# Substitutions in an antibody Fv modelled against ribosomal protein uL24

The target is large ribosomal subunit protein uL24 from Candidatus Niyogibacteria.

Target sequence (its residues carry no prefix below): MAHIIKKNDSVKILSGKNRGSVGKVLRILSKEGKVVVEGVNIIKKHRRPRRQGEKGQVVQMPSPVHFSNVMLVCPSCSKPNRVKIILDPKGRKSRVCRRCLAGIS

Starting Fv (heavy chain H: and light chain L:, each numbered sequentially): VH: QVQLVQSGAEVKKTGSSVKVSCKASGYTFNRHAIHWVRQAPGQALEWMGHFVQVVLEAKYNDKFKGRVTLTVDRSMSTAYMELSSLRSEDTAMYYCKTEVNSFDYWGQGTMVTVSS VL: DIVMTQSPDSLAVSLGERATINCKSSQSLYDSDFEDDPLTWYQQKPGQPPKLLIYWGDERESGVPDRFSGSGSGTDFTLTISSLQAEDVAVYYCQNDDPNRTTFGQGTKVEIK

Predicted starting complex, target first:
């Protein structure tokens, strides 16, 4: 799972209040088995002032979602897919969409 | 603009071969599969095979029993379909197609007529 | 191979009336990995390559008018044209859009009555 989903992939959320949403992967948290997805699982966080005299602020930030709750969306066919790792003739790994057979970089 | 432009119509004798070209433009040729589909006059569409660009691997419809060869020339952004040992029932319109950004793009078709 | 059978072979419908085309597969098309059916509908006019209308059984391709809809699952699928227009006269094909064993229905010709 972690080897298949990468930063900047589009993913569909499979469960929870954001189920059905599609967003871009902003970060991979490999040790926790989680991803941060743009526009998904938004929380409010209080940021401490960075300089003397500045006011603290409330920002909205996406929080991590477990890998089991996301599925890669193929950029070529725009469908959620289980992707295969296939070796090219030079032995290099490629992500290949199981539906449209396009490469996913 | 994504475009697939195929070679011109062919008239062939039974037992010979035909090679149809499909020149691609407007997208990353090396990343997207090319499919070949034919249609005999008044008949249904028939899948012939596909070429998976990223792994340089072809897959064929077993119906053709090794008579079809699919290749690409990446320097020319061109895919080729060669059909050997032609029979009269191979008379058909031959299409290449690809899928890019959720859209299905077809070549204009190449009519191949096989006569004895 | 999965055989795709369409009914009827031809259909005559008055302008503005509903056209219904059925497609049956010899085996279930349901793909548990995608939790969906890879059933595609094409429209083909004389002298032109096919045009994609519907994919995954019920998803309309971009730019396709909303009078076209797909429904069904498993082995039984339907393409519906809710209000037939003159430009809808064509042959319609269903397809099992499985990259390893793709097959097409025999086609259904739709005409103006």
């Amino acid at each position: 799972m972690a080897h298949i989903i990468k930063k900047n992939d589009s993913v569909k959320i499979l469960s929870g209040k954001n189920r059905g949403s599609v967003g871009k992967v902003l970060r991979i948290l490999s040790k926790e088995g989680k991803v941060v997805v743009e526009g998904v699982n938004i929380i409010k966080k209080h940021r401490r002032p960075r300089r003397q005299g500045e006011k603290g602020q409330v920002v909205q930030m996406p929080s991590p979602v477990h890998f089991s709750n996301v599925m890669l969306v193929c950029p070529s066919c725009s469908k959620p897919n289980r992707v295969k790792i296939i070796l090219d003739p030079k032995g290099r790994k490629s992500r290949v969409c199981r539906r449209c057979l396009a490469g996913i970089s | 603009q994504v475009q697939l432009v195929q070679s011109g119509a062919e008239v062939k004798k039974t037992g010979s071969s035909v090679k149809v070209s499909c020149k691609a433009s407007g997208y990353t040729f090396n990343r997207h599969a090319i499919h070949w589909v034919r249609q005999a006059p008044g008949q249904a569409l028939e899948w012939m095979g596909h070429f998976v660009q990223v792994v340089l691997e072809a897959k064929y419809n077993d119906k053709f029993k090794g008579r079809v060869t699919l290749t690409v020339d990446r320097s020319m952004s061109t895919a080729y379909m060669e059909l050997s040992s032609l029979r009269s029932e191979d008379t058909a319109m031959y299409y290449c197609k690809t899928e890019v950004n959720s859209f299905d793009y077809w070549g204009q078709g190449t009519m191949v007529t096989v006569s004895s | 191979d999965i055989v795709m059978t369409q009914s009827p072979d031809s259909l005559a419908v008055s302008l503005g009336e509903r056209a219904t085309i059925n497609c049956k597969s010899s085996q279930s098309l349901y793909d548990s990995d995608f939790e969906d059916d890879p059933l595609t509908w094409y429209q083909q006019k004389p002298g032109q390559p096919p045009k994609l209308l519907i994919y995954w059984g019920d998803e309309r391709e971009s730019g396709v008018p909303d009078r076209f809809s797909g429904s069904g699952s498993g082995t039984d699928f339907t393409l519906t044209i809710s209000s037939l227009q003159a430009e809808d006269v064509a042959v319609y094909y269903c397809q099992n859009d499985d990259p390893n064993r793709t097959t097409f229905g025999q086609g259904t010709k739709v005409e103006i009555k």

All structures and all changes in binding described here come from computation, and none has been measured.

## CDR-L1, CDR-L3 and CDR-H2

The first mutant, L:F34P in CDR-L1, scores below the starting design. L:Phe34 lies against Pro80, Asn81, Arg98 and Arg99 of the target, and with proline in its place the complex cannot be modelled with confidence. An aromatic ring offers a broad face to arginine side chains, so the likely cost is the loss of that surface, perhaps together with a change in the shape of the loop.

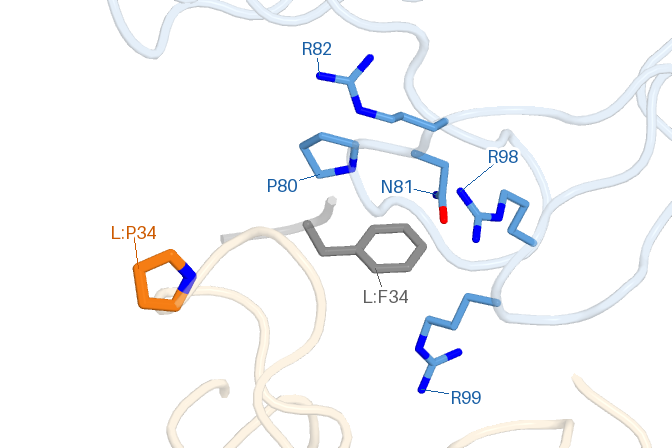
L:F34P, laid onto the earlier design's pose near Pro80, Asn81, Arg82, Arg98 and Arg99, with the old side chain in gray, the new one in orange and target residues in blue. These views use one predicted model apiece and draw its polar contacts as dashes; the discussion ignores those that don't recur across predictions.

In CDR-L3, L:P99V comes out behind in the prediction. L:Pro99 rests on the target's Arg99 and Leu101, whereas the valine mutant has no reliable placement. Valine is nonpolar and similar in size, which suggests that the ring itself, or the restraint it puts on the backbone, matters here.

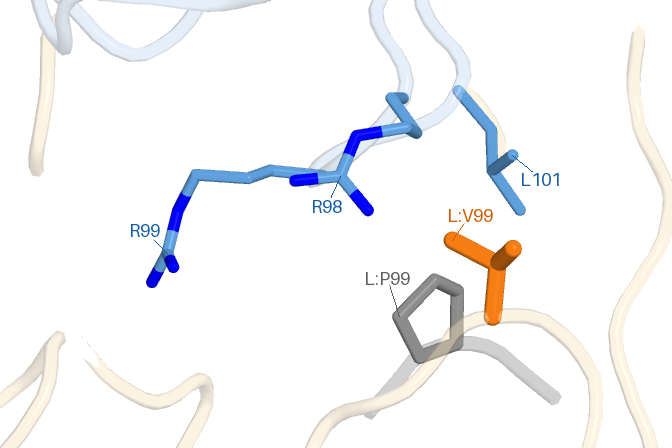
L:P99V, shown with target residues Arg98, Arg99 and Leu101.

H:L56G, in CDR-H2, scores about level with the starting design. The leucine touches the target's Pro89, and glycine has no side chain with which to do so. That contact may be worth little, although the mutant's pose is too uncertain to show how the loop adapts. The substitution is not kept.

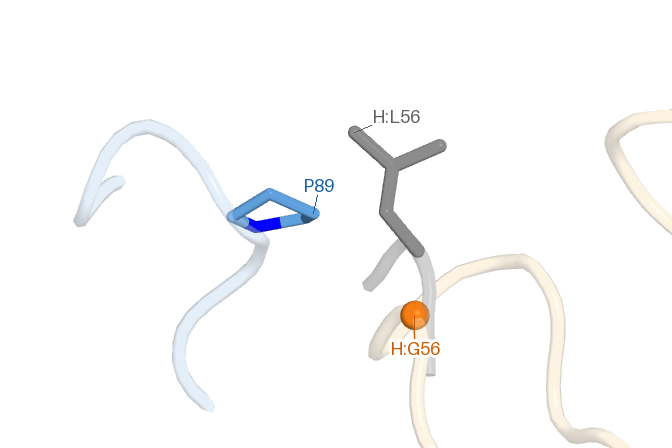
H:L56G, shown with target residue Pro89.

With L:P38L, in CDR-L1, the design comes out ahead in the prediction. Neither proline nor leucine makes a consistent contact with the target, so contacts do not account for the gain. One possibility is that removing the proline lets the loop present L:Asp33 and L:Phe34 more favorably. This mutant becomes the best design so far, and L:Leu38 is carried forward.

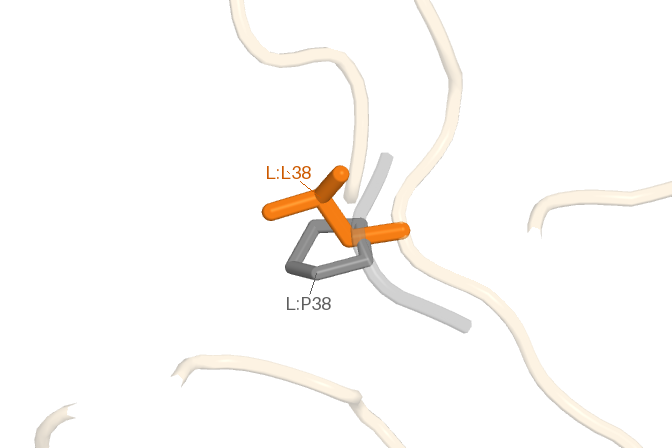
L:P38L, with no target residue near enough to be drawn.

## CDR-H3 and its surroundings

The double mutant pairing H:L56R with H:S102N scores much the same as the best design so far. H:Arg56 lies against Pro89 as the leucine does. In CDR-H3, H:Asn102 preserves the main-chain hydrogen bond to Ser76 and the contact with Cys77, but lacks the serine's hydrogen bond to Ser78. L:Phe34 also loses touch with Pro80. A bond between backbones depends little on the side chain, which may explain the tolerance, though the two substitutions could also offset each other. Neither is retained.

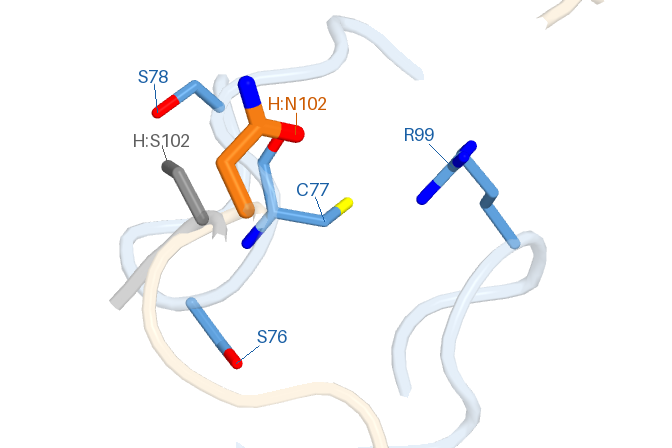
H:S102N, shown with target residues Ser76, Cys77, Ser78 and Arg99.

At the neighboring position, H:F103L leaves the prediction essentially unchanged. Neither side chain engages the target consistently, and the contact between L:Phe34 and Pro80 again disappears without evident cost. Leucine seems an adequate hydrophobic replacement, but it offers no advantage and phenylalanine stays.

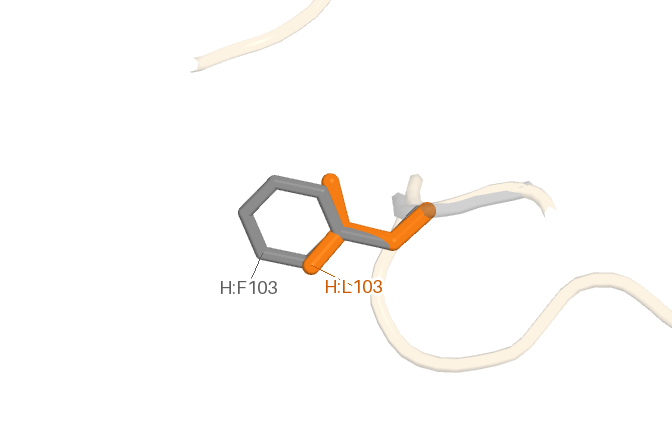
H:F103L, with no target residue within drawing range.

## CDR-L2, CDR-H1 and CDR-L3

L:W56R, in CDR-L2, falls far behind in the prediction. The tryptophan sits against the target's Lys79 and Arg99, and the arginine mutant yields no dependable model of the complex. An aromatic ring can lie comfortably along these long, positively charged side chains. Arginine removes the ring and adds a like charge, both of which probably count against it.

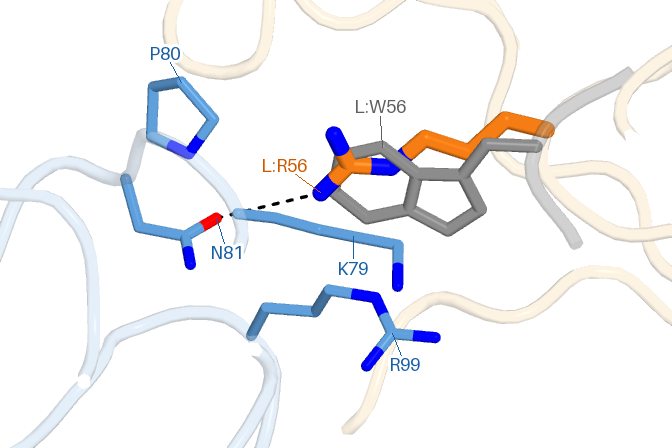
L:W56R, shown with target residues Lys79, Pro80, Asn81 and Arg99.

The CDR-H1 substitution H:R31K scores neither clearly above nor clearly below the best design so far. H:Arg31 forms a main-chain hydrogen bond with Gly103 and also rests against it. Lysine keeps the bond and the positive charge while giving up the packing, which suggests that the backbone interaction is the more important part. Arginine is retained.

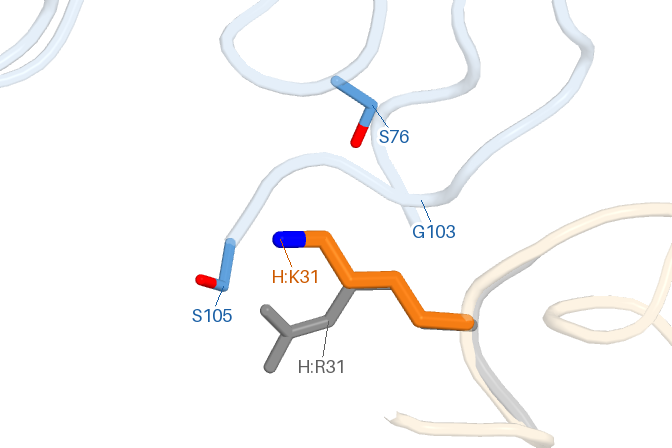
H:R31K, shown with target residues Ser76, Gly103 and Ser105.

Back in CDR-L3, L:P99D scores below the best design so far. In that design L:Pro99 contacts the target's Arg98; with aspartate, the binding pose is uncertain. An acid might seem well suited to a site near arginines, but it is disfavored just as valine is. The two results together point to a need for proline's shape or rigidity that charge does not replace.

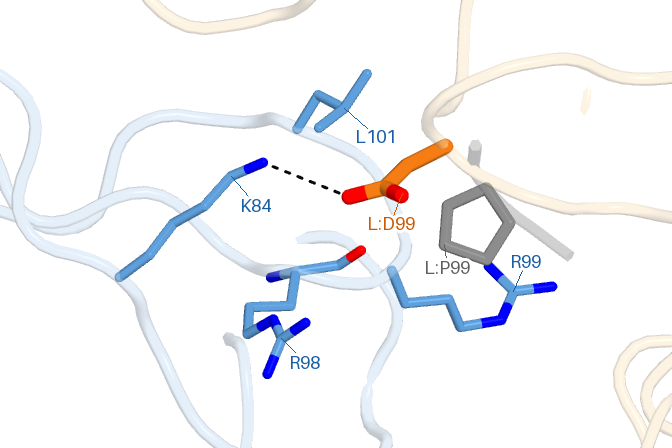
L:P99D, shown with target residues Lys84, Arg98, Arg99 and Leu101.

L:W56Y, in CDR-L2, comes out far ahead in the prediction. Where tryptophan lies against Lys79 and Arg99, tyrosine lies against Lys79 and Pro80 and forms a hydrogen bond to the Pro80 backbone. It thus keeps an aromatic face beside the lysine, and its hydroxyl is well suited to reaching a backbone carbonyl.

The change extends across the interface. H:His32 gains a hydrogen bond to Ser76, H:His35 one to the backbone of Cys100, and L:Asp33 a main-chain bond with Arg82. Meanwhile H:Val54 leaves Gly103, L:Phe34 leaves Pro80, and the salt bridge between L:Glu59 and Lys79 is lost. The smaller ring plausibly allows both chains to settle into a better hydrogen-bonded fit. This mutant is now the best design so far, carrying L:Leu38 and L:Tyr56.

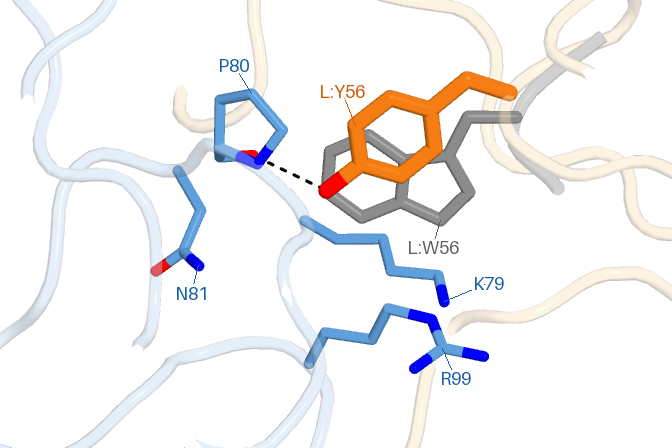
L:W56Y, with the old binder laid onto the new pose, shown with target residues Lys79, Pro80, Asn81 and Arg99.

## The heavy-chain loops and CDR-L2

H:Q53I, in CDR-H2, comes out behind in the prediction. Neither residue holds a steady contact with the target, but the surroundings shift. H:Val54 now meets Gly103, H:Val55 meets Asp88, and H:Glu99 forms a salt bridge with Lys79. Against this, H:His32 separates from Ala102, H:His35 loses its bond to the Cys100 backbone, and L:Tyr56 no longer packs against Pro80. The branched isoleucine may alter the loop enough to disturb the fit obtained with L:Tyr56, and the new contacts apparently do not compensate.

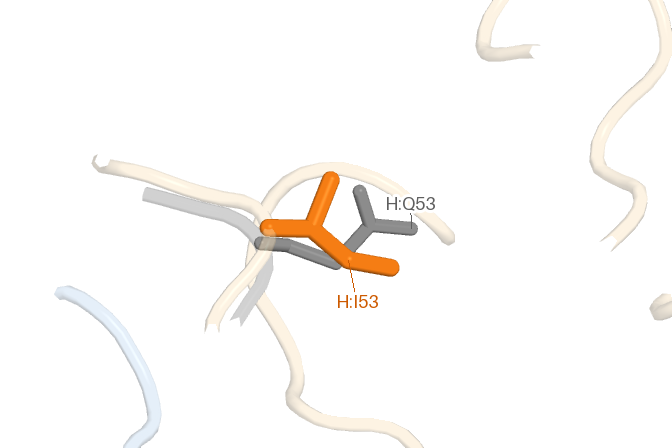
H:Q53I, with no target residue close enough to appear.

Combining H:R31M with H:A33R in CDR-H1 gives a mutant that scores far below the best design so far. Beforehand, H:Arg31 bonds to and rests on Gly103, and H:Ala33 touches Leu101; afterwards, no trustworthy pose emerges. The target's Leu101 is closely surrounded by H:Ala33, H:His50 and H:Val52, so a long, charged arginine could well crowd it out. The methionine may also contribute, since neither substitution is tested alone.

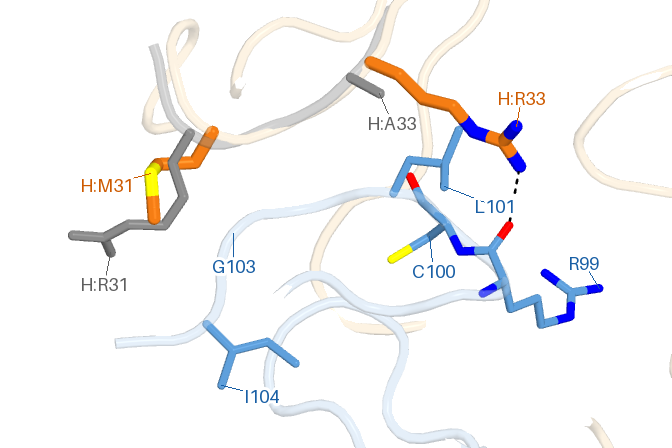
H:R31M and H:A33R, shown with target residues Arg99, Cys100, Leu101, Gly103 and Ile104.

A mutant with H:E99Y in CDR-H3 and L:Y56G in CDR-L2 lands far behind in the prediction. H:Glu99 contacts Cys77 and Cys100 and forms a salt bridge with the target's Arg99, while tyrosine retains only the Cys100 contact. L:Gly56 has none of the tyrosine's interactions with Lys79 and Pro80. Also lost are the contact of H:His32 with Ala102, the bond from H:His35 to Cys100 and a salt bridge between L:Glu61 and Lys79, although H:Val54 regains Gly103. Removing either the acid or the aromatic ring could be costly on this basic surface, and their shares cannot be separated.

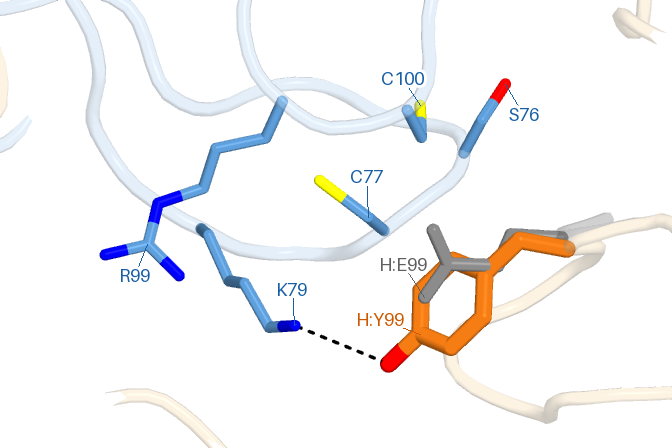
H:E99Y, shown with target residues Ser76, Cys77, Lys79, Arg99 and Cys100.

H:R31K, now made in the design containing L:Tyr56, scores about even with the best design so far. As before, lysine maintains the main-chain bond to Gly103 without the arginine's packing. The tolerance therefore holds in both backgrounds, and arginine again stays.

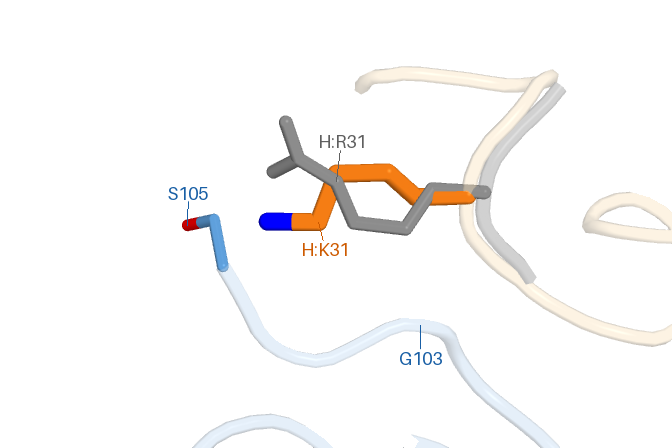
H:R31K, shown with target residues Gly103 and Ser105.

## CDR-H2, CDR-H3 and the light-chain loops

H:V52I, in CDR-H2, makes no appreciable difference to the prediction. Isoleucine meets Leu101 just as valine does, and nearby H:Val54 picks up a contact with Gly103. The site appears to have room for an extra methylene group without benefiting much from it, and this mutant is not adopted.

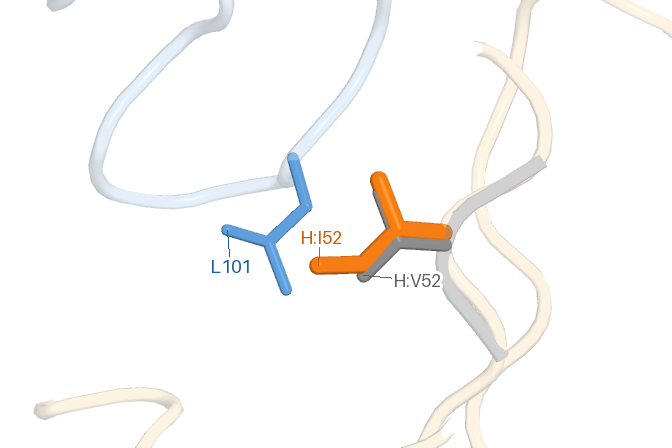
H:V52I, shown with target residue Leu101.

When H:V52I is joined by L:E59K in CDR-L2, the mutant scores above the best design so far. H:Ile52 again lies against Leu101, H:Val54 gains Gly103, and H:Val55 gains Asp88. L:Glu59 has no persistent target contact at this stage, and L:Lys59 only grazes Lys12. Because H:V52I alone is neutral, the gain appears to depend on L:E59K, either by itself or together with the isoleucine. A glancing contact between lysines does not explain it, and the effect may be indirect. Both substitutions are carried forward in the new best design so far.

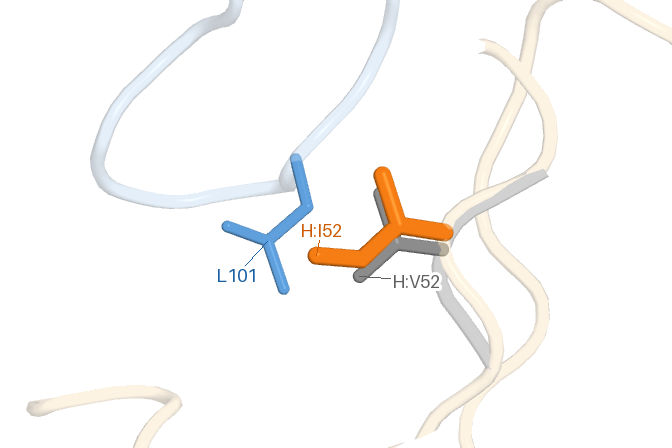
H:V52I as it appears in the double mutant, shown with target residue Leu101.

H:S102Q in CDR-H3, together with L:F34R in CDR-L1, puts the design far behind in the prediction. H:Gln102 keeps the main-chain bond to Ser76 but merely touches Ser78, to which the serine hydrogen bonds. L:Arg34 contacts and hydrogen bonds to Asn81, but loses the phenylalanine's packing against Arg98 and Arg99. Elsewhere, H:Val55 leaves Asp88, H:Asn101 loses its main-chain bond with Ser76, and the backbone-to-backbone bond between L:Asp33 and Arg82 gives way to one involving only one backbone. Replacing an aromatic ring with a positive charge beside these arginines is a plausible cause, in keeping with the cost of L:F34P, but a role for the glutamine cannot be excluded.

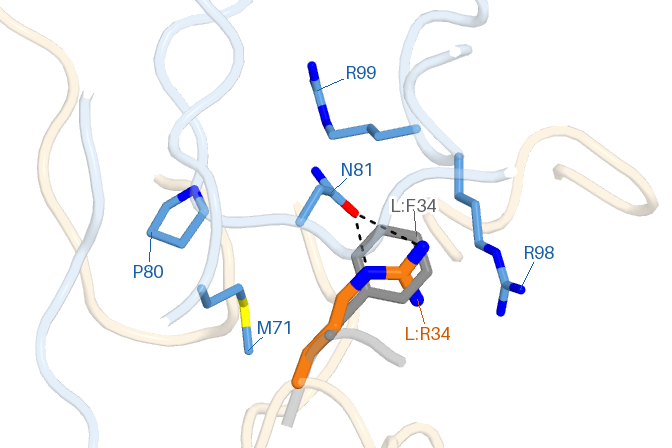
L:F34R, shown with target residues Met71, Pro80, Asn81, Arg98 and Arg99.

## The resulting design

The best design overall carries H:V52I, L:P38L, L:W56Y and L:E59K. It scores far above the starting design, and its interface is modelled with confidence.

Final sequence: VH: QVQLVQSGAEVKKTGSSVKVSCKASGYTFNRHAIHWVRQAPGQALEWMGHFIQVVLEAKYNDKFKGRVTLTVDRSMSTAYMELSSLRSEDTAMYYCKTEVNSFDYWGQGTMVTVSS VL: DIVMTQSPDSLAVSLGERATINCKSSQSLYDSDFEDDLLTWYQQKPGQPPKLLIYYGDKRESGVPDRFSGSGSGTDFTLTISSLQAEDVAVYYCQNDDPNRTTFGQGTKVEIK

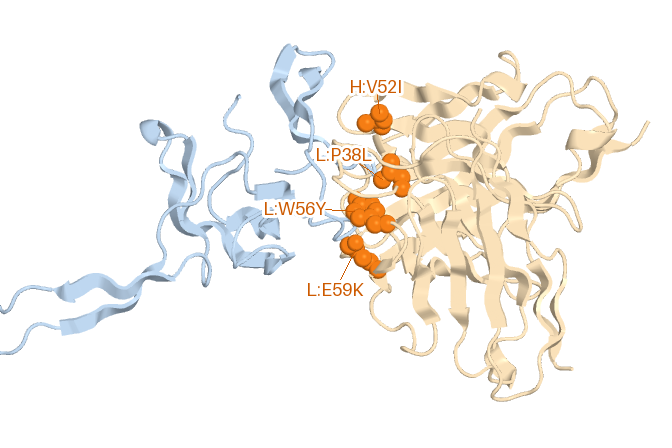
The whole final complex, with the target in pale blue, the binder in pale orange and the side chains that differ from the start as orange spheres.

## What the target wants from a binder

The predictions favor aromatic and acidic side chains facing the basic surface formed by Lys79, Arg82, Arg98 and Arg99. The clearest preference is for L:Tyr56, which combines packing against Lys79 and Pro80 with a hydrogen bond to the target's backbone. L:Phe34 covers Asn81, Arg98 and Arg99, and L:Pro99 is preferred to valine or aspartate beside Arg99 and Leu101. In the final model, salt bridges join L:Asp33 to Arg98, L:Glu35 to Arg82, L:Glu61 to Lys79, and both L:Asp97 and H:Glu99 to Arg99, although none of these acids is tested by a single substitution.

On the heavy-chain side, the modelled interface surrounds Leu101 with H:Ala33, H:His50 and a branched aliphatic residue, H:Val52 or H:Ile52. Main-chain hydrogen bonds run from H:Arg31 to Gly103 and from H:Asn101 and H:Ser102 to Ser76, supported by bonds from H:His32 to Ser76 and from H:His35 to Cys100. The side chains of H:Arg31, H:Leu56 and H:Phe103 tolerate some variation. Residues with little or no target contact also matter, with the predictions favoring L:Leu38, H:Gln53 and, at least alongside H:Ile52, L:Lys59.

The predictions argue against arginine in place of L:Tyr56, proline in place of L:Phe34, and giving up the ring of L:Pro99. On the weaker evidence of double mutants, they also disfavor arginine in place of L:Phe34 or H:Ala33, and removing H:Glu99 and L:Tyr56 together.